# Shaping a nanobody interface against a LytTR-type domain

The target was an HTH LytTR-type domain-containing protein from Clostridia.

Target sequence: MCKEKVSDIIYFERTGRKIVMYSRSSEAIAIYGSLAEIYNLLYDEGFEYINKSVVVNFYQVTNIKNNCVKFADGNYIEISRSRRTFIMDKFFDVVK

Starting nanobody, numbered sequentially along the chain: EVQLVESGGGLVQAGGSLRLSCVASGIDFRLYGIAWYRQPPGNERDWVATILFGLEKYADSVKGRFTVSRDNAKNTLYLQMNSLEPEDTATYYCWDMIANIWGQGTLVTVSS

Predicted starting complex, target first:
């Protein structure tokens, strides 16, 4: 019933003036605000930008391959060129 | 439709405490993305605190003095404000990030 947790969030994606939040446990939800504000709330919870439009929960990333983060459902999102080294380092810090 | 109503504002001496309420009506309390903002007289609206899926985050200016909490049975979000300072004087608003709905605001005045 009330099963929403920050750990269930997979990623946020900016779509026009709204942000879409994708979660394991519920349908996608559009929210208002800026992606920068979302990042500022969650950076210390394992969330990070992988490109200018997407902030990802690295505890939900199963693999990084071919410059993409990949999730359990097979979905994947490309890492921007300028962030590739940083994101690889962050993934190794999170993975256990 | 979603409506948010703030209450609990008033006049308080510096160093005092006040608890604001934000009551949601017309919907189930599944408001897991709710924020408090404040607008000091003649100034822009400033972020105060956010509760997101039980995670609580605070602006540096209020950290350690203000606490958010919620009562799901009453569809109410609270802002407990302690050690109030004159600079905390503002109209306080709650905002539902999903519905993009703001409350009408409740005025807090902190006298020296």
């Amino acid at each position: 019933m009330c099963k929403e947790k920050v750990s269930d969030i997979i990623y946020f994606e900016r779509t026009g003036r709204k942000i879409v939040m994708y979660s394991r446990s519920s349908e996608a939800i559009a929210i208002y605000g800026s992606l920068a504000e979302i990042y500022n709330l969650l950076y210390d919870e394992g969330f990070e930008y992988i490109n200018k439009s997407v902030v990802v929960n690295f505890y939900q990333v199963t693999n990084i391959k071919n410059n993409c983060v990949k999730f359990a459902d097979g979905n994947y999102i490309e890492i921007s060129r300028s962030r590739r080294t940083f994101i690889m380092d962050k993934f190794f810090d999170v993975v256990k | 439709e979603v409506q948010l109503v703030e209450s609990g504002g008033g006049l308080v001496q510096a160093g005092g405490s006040l608890r604001l309420s934000c009551v949601a009506s017309g919907i189930d309390f599944r408001l897991y993305g709710i924020a408090w903002y404040r607008q000091p007289p003649g100034n822009e609206r400033d972020w105060v605190a956010t509760i997101l899926f039980g995670l609580e985050k605070y602006a540096d200016s209020v950290k350690g003095r203000f606490t958010v909490s919620r009562d799901n049975a009453k569809n109410t979000l609270y802002l407990q404000m302690n050690s109030l300072e004159p600079e905390d004087t503002a109209t306080y608003y709650c905002w539902d990030m999903i519905a993009n709905i703001w409350g009408q605001g409740t005025l807090v005045t902190v006298s020296s």

All structures and all gains or losses in binding were computational predictions, with no measurement to confirm them.

## The CDR2 and CDR3 loops

Trial 1 introduced L55H and K57L, which were predicted to diminish binding sharply. In the starting design, CDR2's Leu55 lay against the target's Val6 and Glu45. Its neighbor Lys57 formed a salt bridge with the target's Asp44 and both touched Leu41 and hydrogen-bonded to its backbone. The variant could not be placed reliably, but leucine can supply neither of those polar bonds, and histidine is less suited than leucine to covering a valine.

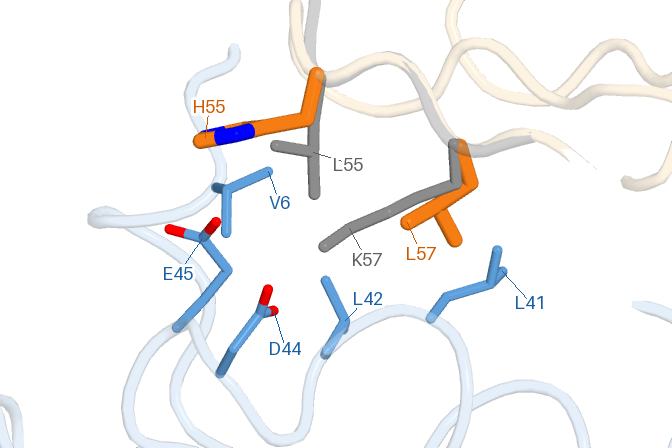
L55H and K57L laid onto the earlier pose near the target's Val6, Leu41, Asp44 and Glu45, with old side chains gray, new ones orange and target residues blue. Dashes in these pictures mark polar contacts in a single prediction; the text goes by what most predictions agree on, which may be fewer bonds.

With W95L and I98P, trial 2 underperformed badly in silico. CDR3's Trp95 had rested on the target's Tyr32, and Ile98 on the target's Ile29. No dependable pose emerged. Leucine offers a tyrosine ring less surface than tryptophan does, and proline restricts the backbone, so either could have unsettled the loop.

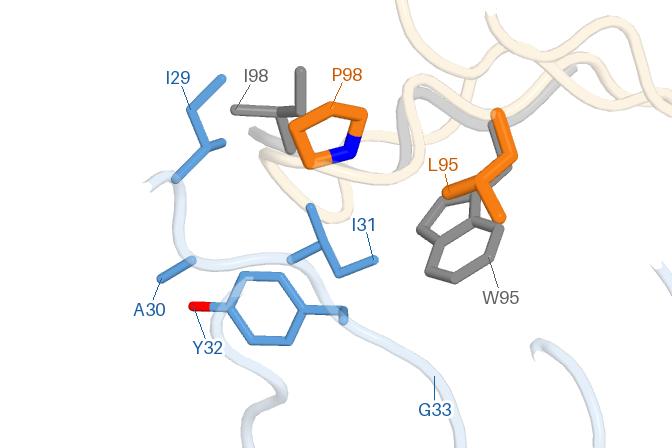
W95L and I98P laid onto the earlier pose beside the target's Ile29 to Gly33.

## Around the target's N-terminal patch

Trial 3 combined F53L with L55I, and computed binding went down. The binder's Phe53 had covered a patch made of the target's Glu4, Lys5, Val6, Ile9 and Met21. Both substitutions kept hydrophobic character, but one shrank a side chain and the other moved a branch closer to the backbone. The pose was too uncertain to show which mattered.

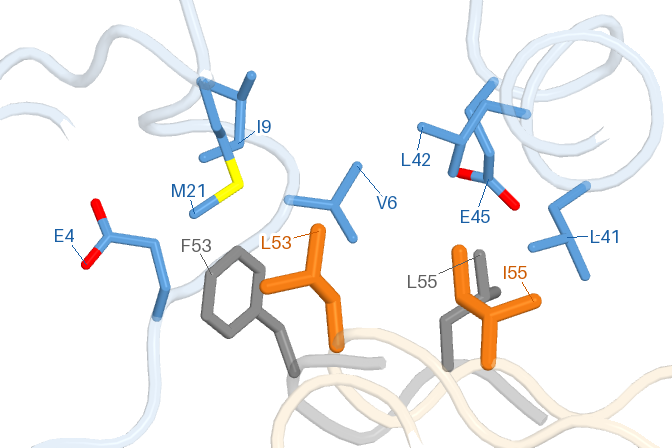
F53L and L55I near the target's Val6, Ile9, Met21 and Glu45.

The trial 4 variant, carrying F53L, L55F and A99P, was expected to be a much weaker binder. It put a bulky ring where Leu55 had met the target's Val6, and a proline where Ala99 had only grazed the target's Tyr32. Crowding or loop strain was plausible, though no trustworthy pose was available to test either idea.

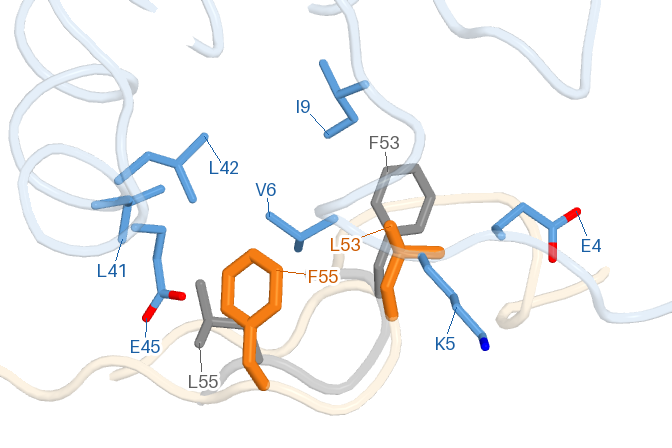
F53L and L55F laid onto the earlier pose near the target's Val6, Ile9 and Glu45.

F53W and K57M, in trial 5, were predicted to destabilize the complex, and the binder's placement became uncertain. Methionine keeps much of lysine's reach but has no charge to pair with the target's Asp44. Tryptophan may also have been too large for the patch around the target's Val6.

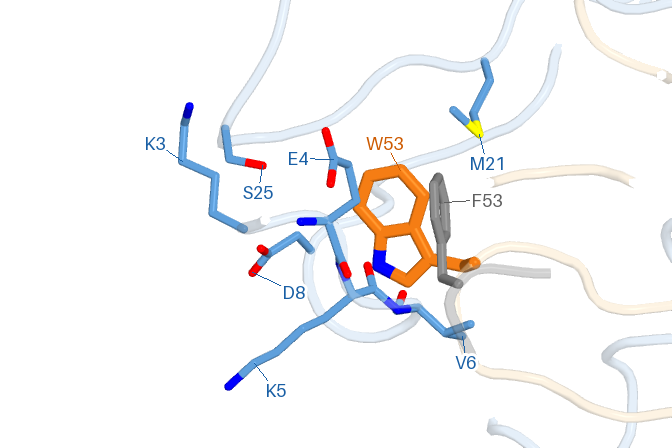
F53W laid onto the earlier pose near the target's Glu4, Lys5, Val6 and Met21.

Computed binding fell steeply in trial 6, with T50L, L55H and I98M. The binder's small Thr50 had sat against the target's Leu41, where a leucine might not have had room. The other substitutions altered side chains facing the target's Val6 and Ile29. Without a settled pose, the causes could not be separated.

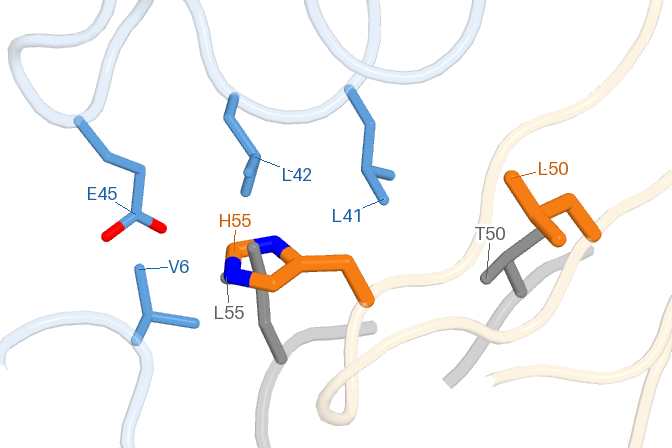
T50L and L55H near the target's Val6, Leu41, Leu42 and Glu45.

Trial 7 paired F53W with I98F and underperformed in silico. Larger aromatics replaced the side chains facing the target's Val6 patch and Ile29, and the geometry was again unresolved. Both variants with Trp53 had now lost ground, suggesting a size limit, although each carried another substitution.

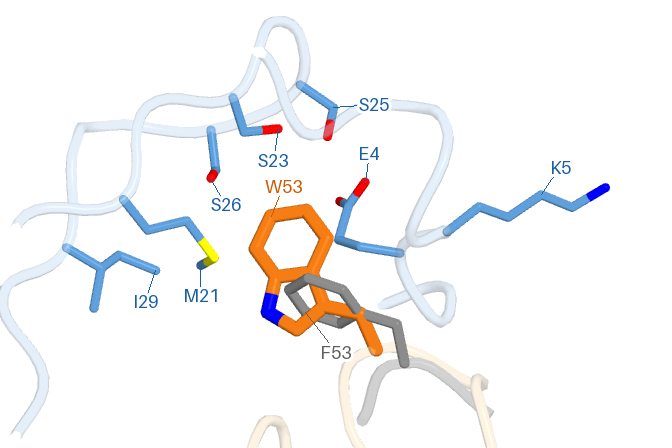
F53W among the target's Glu4, Lys5, Met21 and Ile29.

In trial 8, L52M, L55N and I98L were predicted to diminish binding. The binder shifted: residue 52 moved from the target's Leu42 to Phe12 and Leu41, while Asn55 reached Leu42 and Glu45 but left Val6. Leu98 only skimmed the target's Ile29 to Tyr32. The binder's Trp47 also lost the target's Leu41, and Phe53 lost Lys5, so the new contacts apparently did not repay the old. The starting design remained the running best.

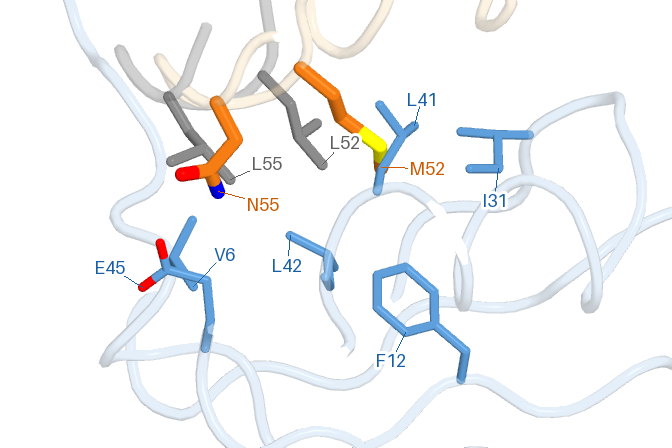
L52M and L55N near the target's Val6, Phe12, Leu41, Leu42 and Glu45.

## Beside the target's Val6 and Tyr32

Trial 9 brought in G54D and M97Y, which were predicted to boost binding. The binder's Gly54 had made no lasting contact, whereas Asp54 lay against the target's Lys5 and hydrogen-bonded to the backbone of Val6. Tyr97 kept methionine's backbone-to-backbone hydrogen bond with the target's Tyr32 and added contact with Ile31. The binder's Leu52 also reached Val6. Either substitution could have helped, since each added an interaction while existing anchors held. Both were carried forward in the new running best.

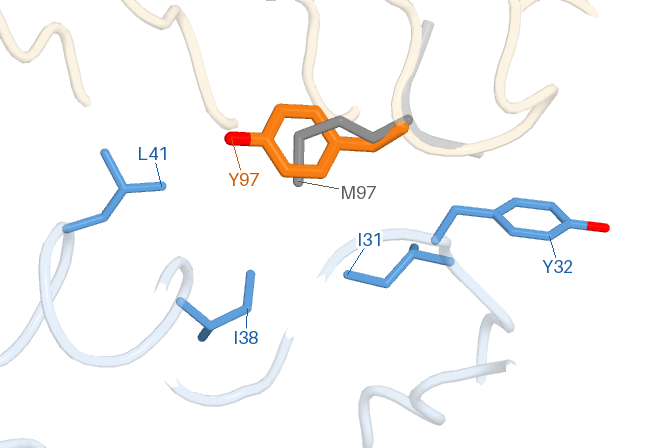
M97Y beside the target's Ile31, Tyr32, Ile38 and Leu41.

Y32W, D54P and Y97N made trial 10 a far weaker binder in the predictions, with no reliable pose. The binder's own Tyr32, in CDR1, had touched the target's Ile29, and tryptophan added bulk there. Proline removed the polar side chain beside the target's Val6 backbone, and asparagine removed the ring beside Ile31. Any of these might have contributed.

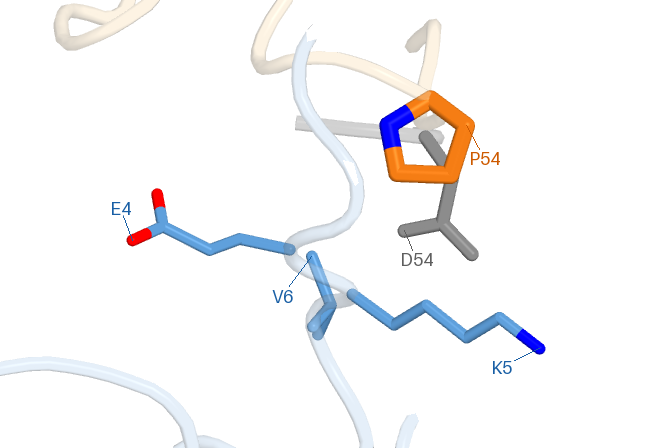
D54P laid onto the earlier pose beside the target's Glu4, Lys5 and Val6.

Trial 11 tested T50H and F53Y, and computed binding dropped. His50 still touched the target's Leu41, and Tyr53 kept the whole phenylalanine patch while adding Cys2. However, the binder's framework residue Trp47 lost Leu41. The larger histidine may have displaced it, or the tyrosine hydroxyl may have suited the patch poorly. An added contact did not guarantee a predicted gain.

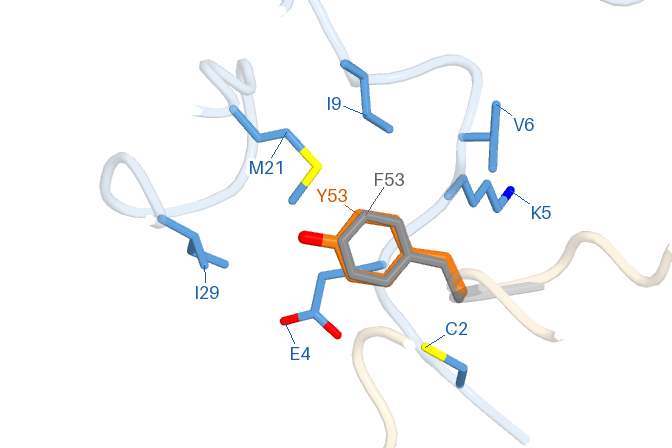
F53Y near the target's Cys2, Glu4, Lys5, Val6, Ile9 and Met21.

Y97G and I98P were predicted to destabilize the complex severely in trial 12. Gly97 held no persistent contact, and the binder moved so that Pro98 touched the target's Ile31 and made backbone hydrogen bonds with Gly33 and Ser34. The binder's Tyr32 gained Ile31, and Lys57 hydrogen-bonded to the backbone of Leu41. But Trp47 and Lys57 no longer nestled against Leu41, and Trp95 left the target's Tyr32. CDR3 seemed to have slipped along the target at the expense of its hydrophobic anchors.

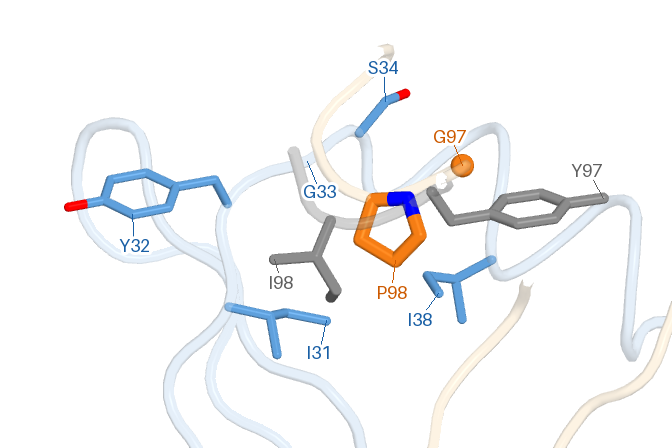
Y97G and I98P near the target's Ile31 to Ser34, with the old binder laid onto the new pose.

Trial 13, with L31I and Y97S, underperformed the running best in silico. The binder's residue 31 gained a contact with the target's Ile29, but Ser97 lost both Ile31 and the backbone bond to the target's Tyr32. The binder's Trp47 and Trp95 lost their partners too. Together with the glycine and asparagine variants, this suggested that a large side chain at 97 helped hold the backbone in place.

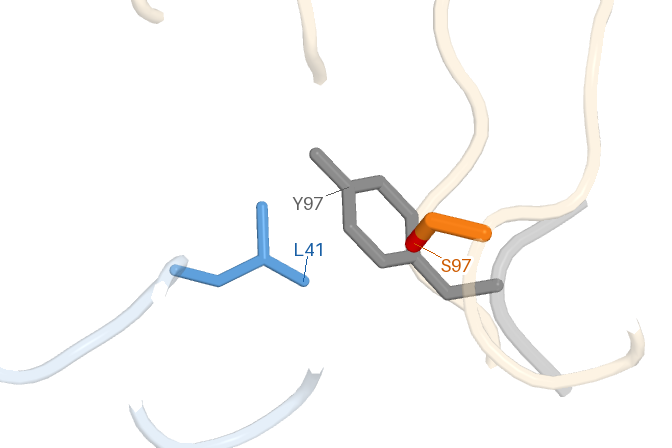
Y97S near the target's Leu41, with the old binder laid onto the new pose.

## The target's Leu41 helix and Ile29 strand

Computed binding went up in trial 14, with F53L and K57R. Leu53 still covered the target's Glu4, Lys5, Val6 and Ile9, though it gave up Met21, and the binder's Leu52 left Val6. Lys57 had by now been forming salt bridges with the target's Asp44 and Glu45. Arg57 kept both and restored the hydrogen bond to the Leu41 backbone, plausibly because its broad guanidinium group can serve several acceptors at once. Neither substitution was tested alone, but leucine was evidently tolerable at 53 here, unlike in the combinations of trials 3 and 4. This variant became the running best.

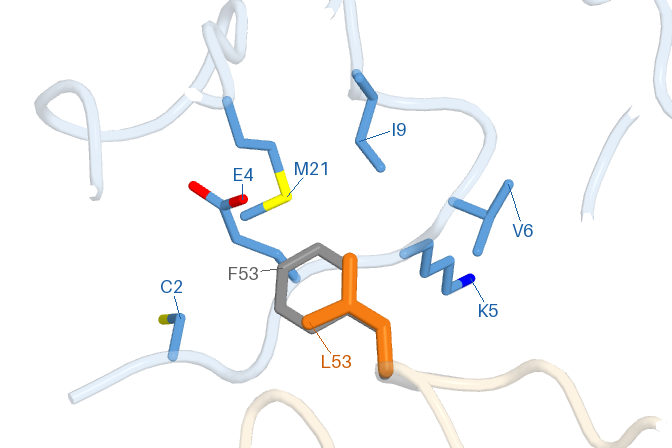
F53L near the target's Glu4, Lys5, Val6, Ile9 and Met21.

The trial 15 variant added Y32D, I98F and N100G and was expected to be a stronger binder. The binder's Asp32 gave up the target's Ile29, while Phe98 spanned both Ile29 and Ile31. Gly100 only brushed the target's Tyr32, which asparagine had leaned on. Tyr97 left Ile31 to lie against the target's Glu37 and hydrogen-bond to it, and the framework's Tyr37 bonded to the same glutamate. Removing the CDR1 ring may have made room for Phe98, which would fit the different outcome in trial 7. All three substitutions joined the running best.

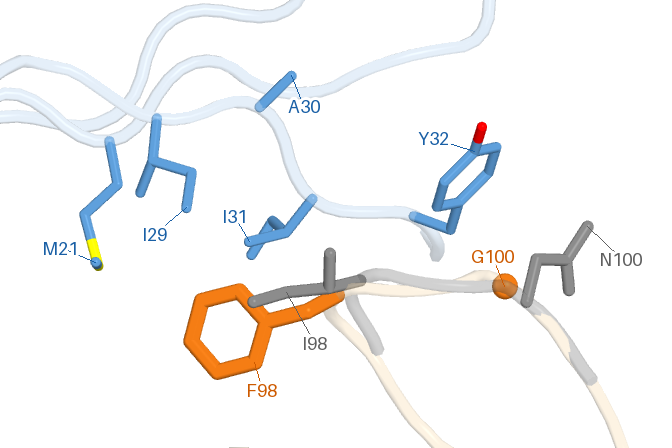
I98F and N100G beside the target's Ile29, Ile31 and Tyr32.

Trial 16 made W95I and G100Q, which were predicted to diminish binding greatly. Both binder positions faced the target's Tyr32, and the variant could not be positioned with confidence. As in trial 2, replacing tryptophan with a smaller aliphatic residue accompanied a large loss, although glutamine could also have crowded the loop.

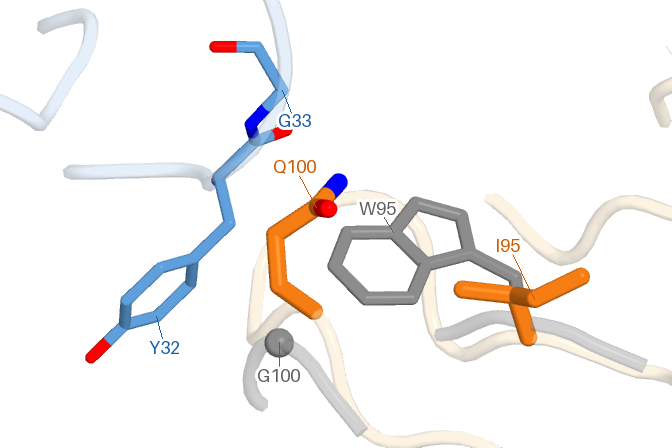
W95I and G100Q laid onto the earlier pose beside the target's Tyr32 and Gly33.

## The whole interface

The best design overall came from trial 15 and carried Y32D, F53L, G54D, K57R, M97Y, I98F and N100G. It far outperformed the start in silico, and its interface was modelled with confidence.

Final sequence: EVQLVESGGGLVQAGGSLRLSCVASGIDFRLDGIAWYRQPPGNERDWVATILLDLERYADSVKGRFTVSRDNAKNTLYLQMNSLEPEDTATYYCWDYFAGIWGQGTLVTVSS

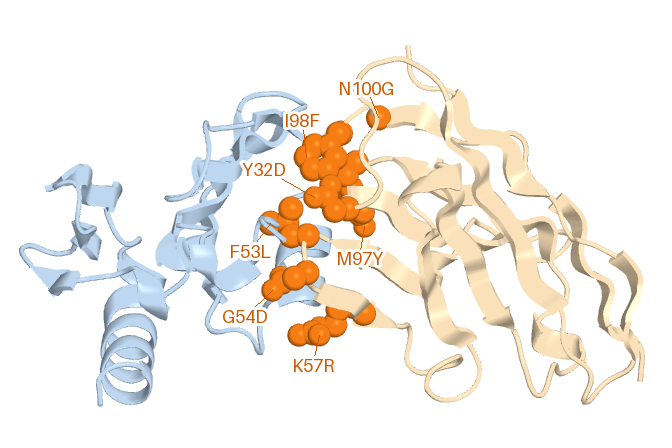
The final complex, with the target pale blue, the binder pale orange and side chains that differ from the start as orange spheres.

At the target's N-terminal patch, the predictions favored leucines at binder positions 53 and 55 over Val6, with Asp54 bonding to the Val6 backbone and Arg30 pairing with Glu4. Near the target's Leu41, they favored Trp47 and a small Thr50 against the leucine, plus a long, positive side chain at 57 for Asp44 and Glu45. Across the target's Ile29 to Glu37, they favored aromatics: Trp95 on Tyr32, Phe98 over Ile29 and Ile31, and Tyr97 bonding to the Tyr32 backbone and sharing Glu37 with the binder's Tyr37.

Because substitutions always came in groups, the cautions apply to combinations. The predictions disfavored variants that replaced Leu55 or Trp95, neutralized 57, enlarged 50 or 53, shrank 97, or put proline at 54, 98 or 99. Every shift that took Trp47 off the target's Leu41 came with weaker computed binding, even when it created contacts elsewhere.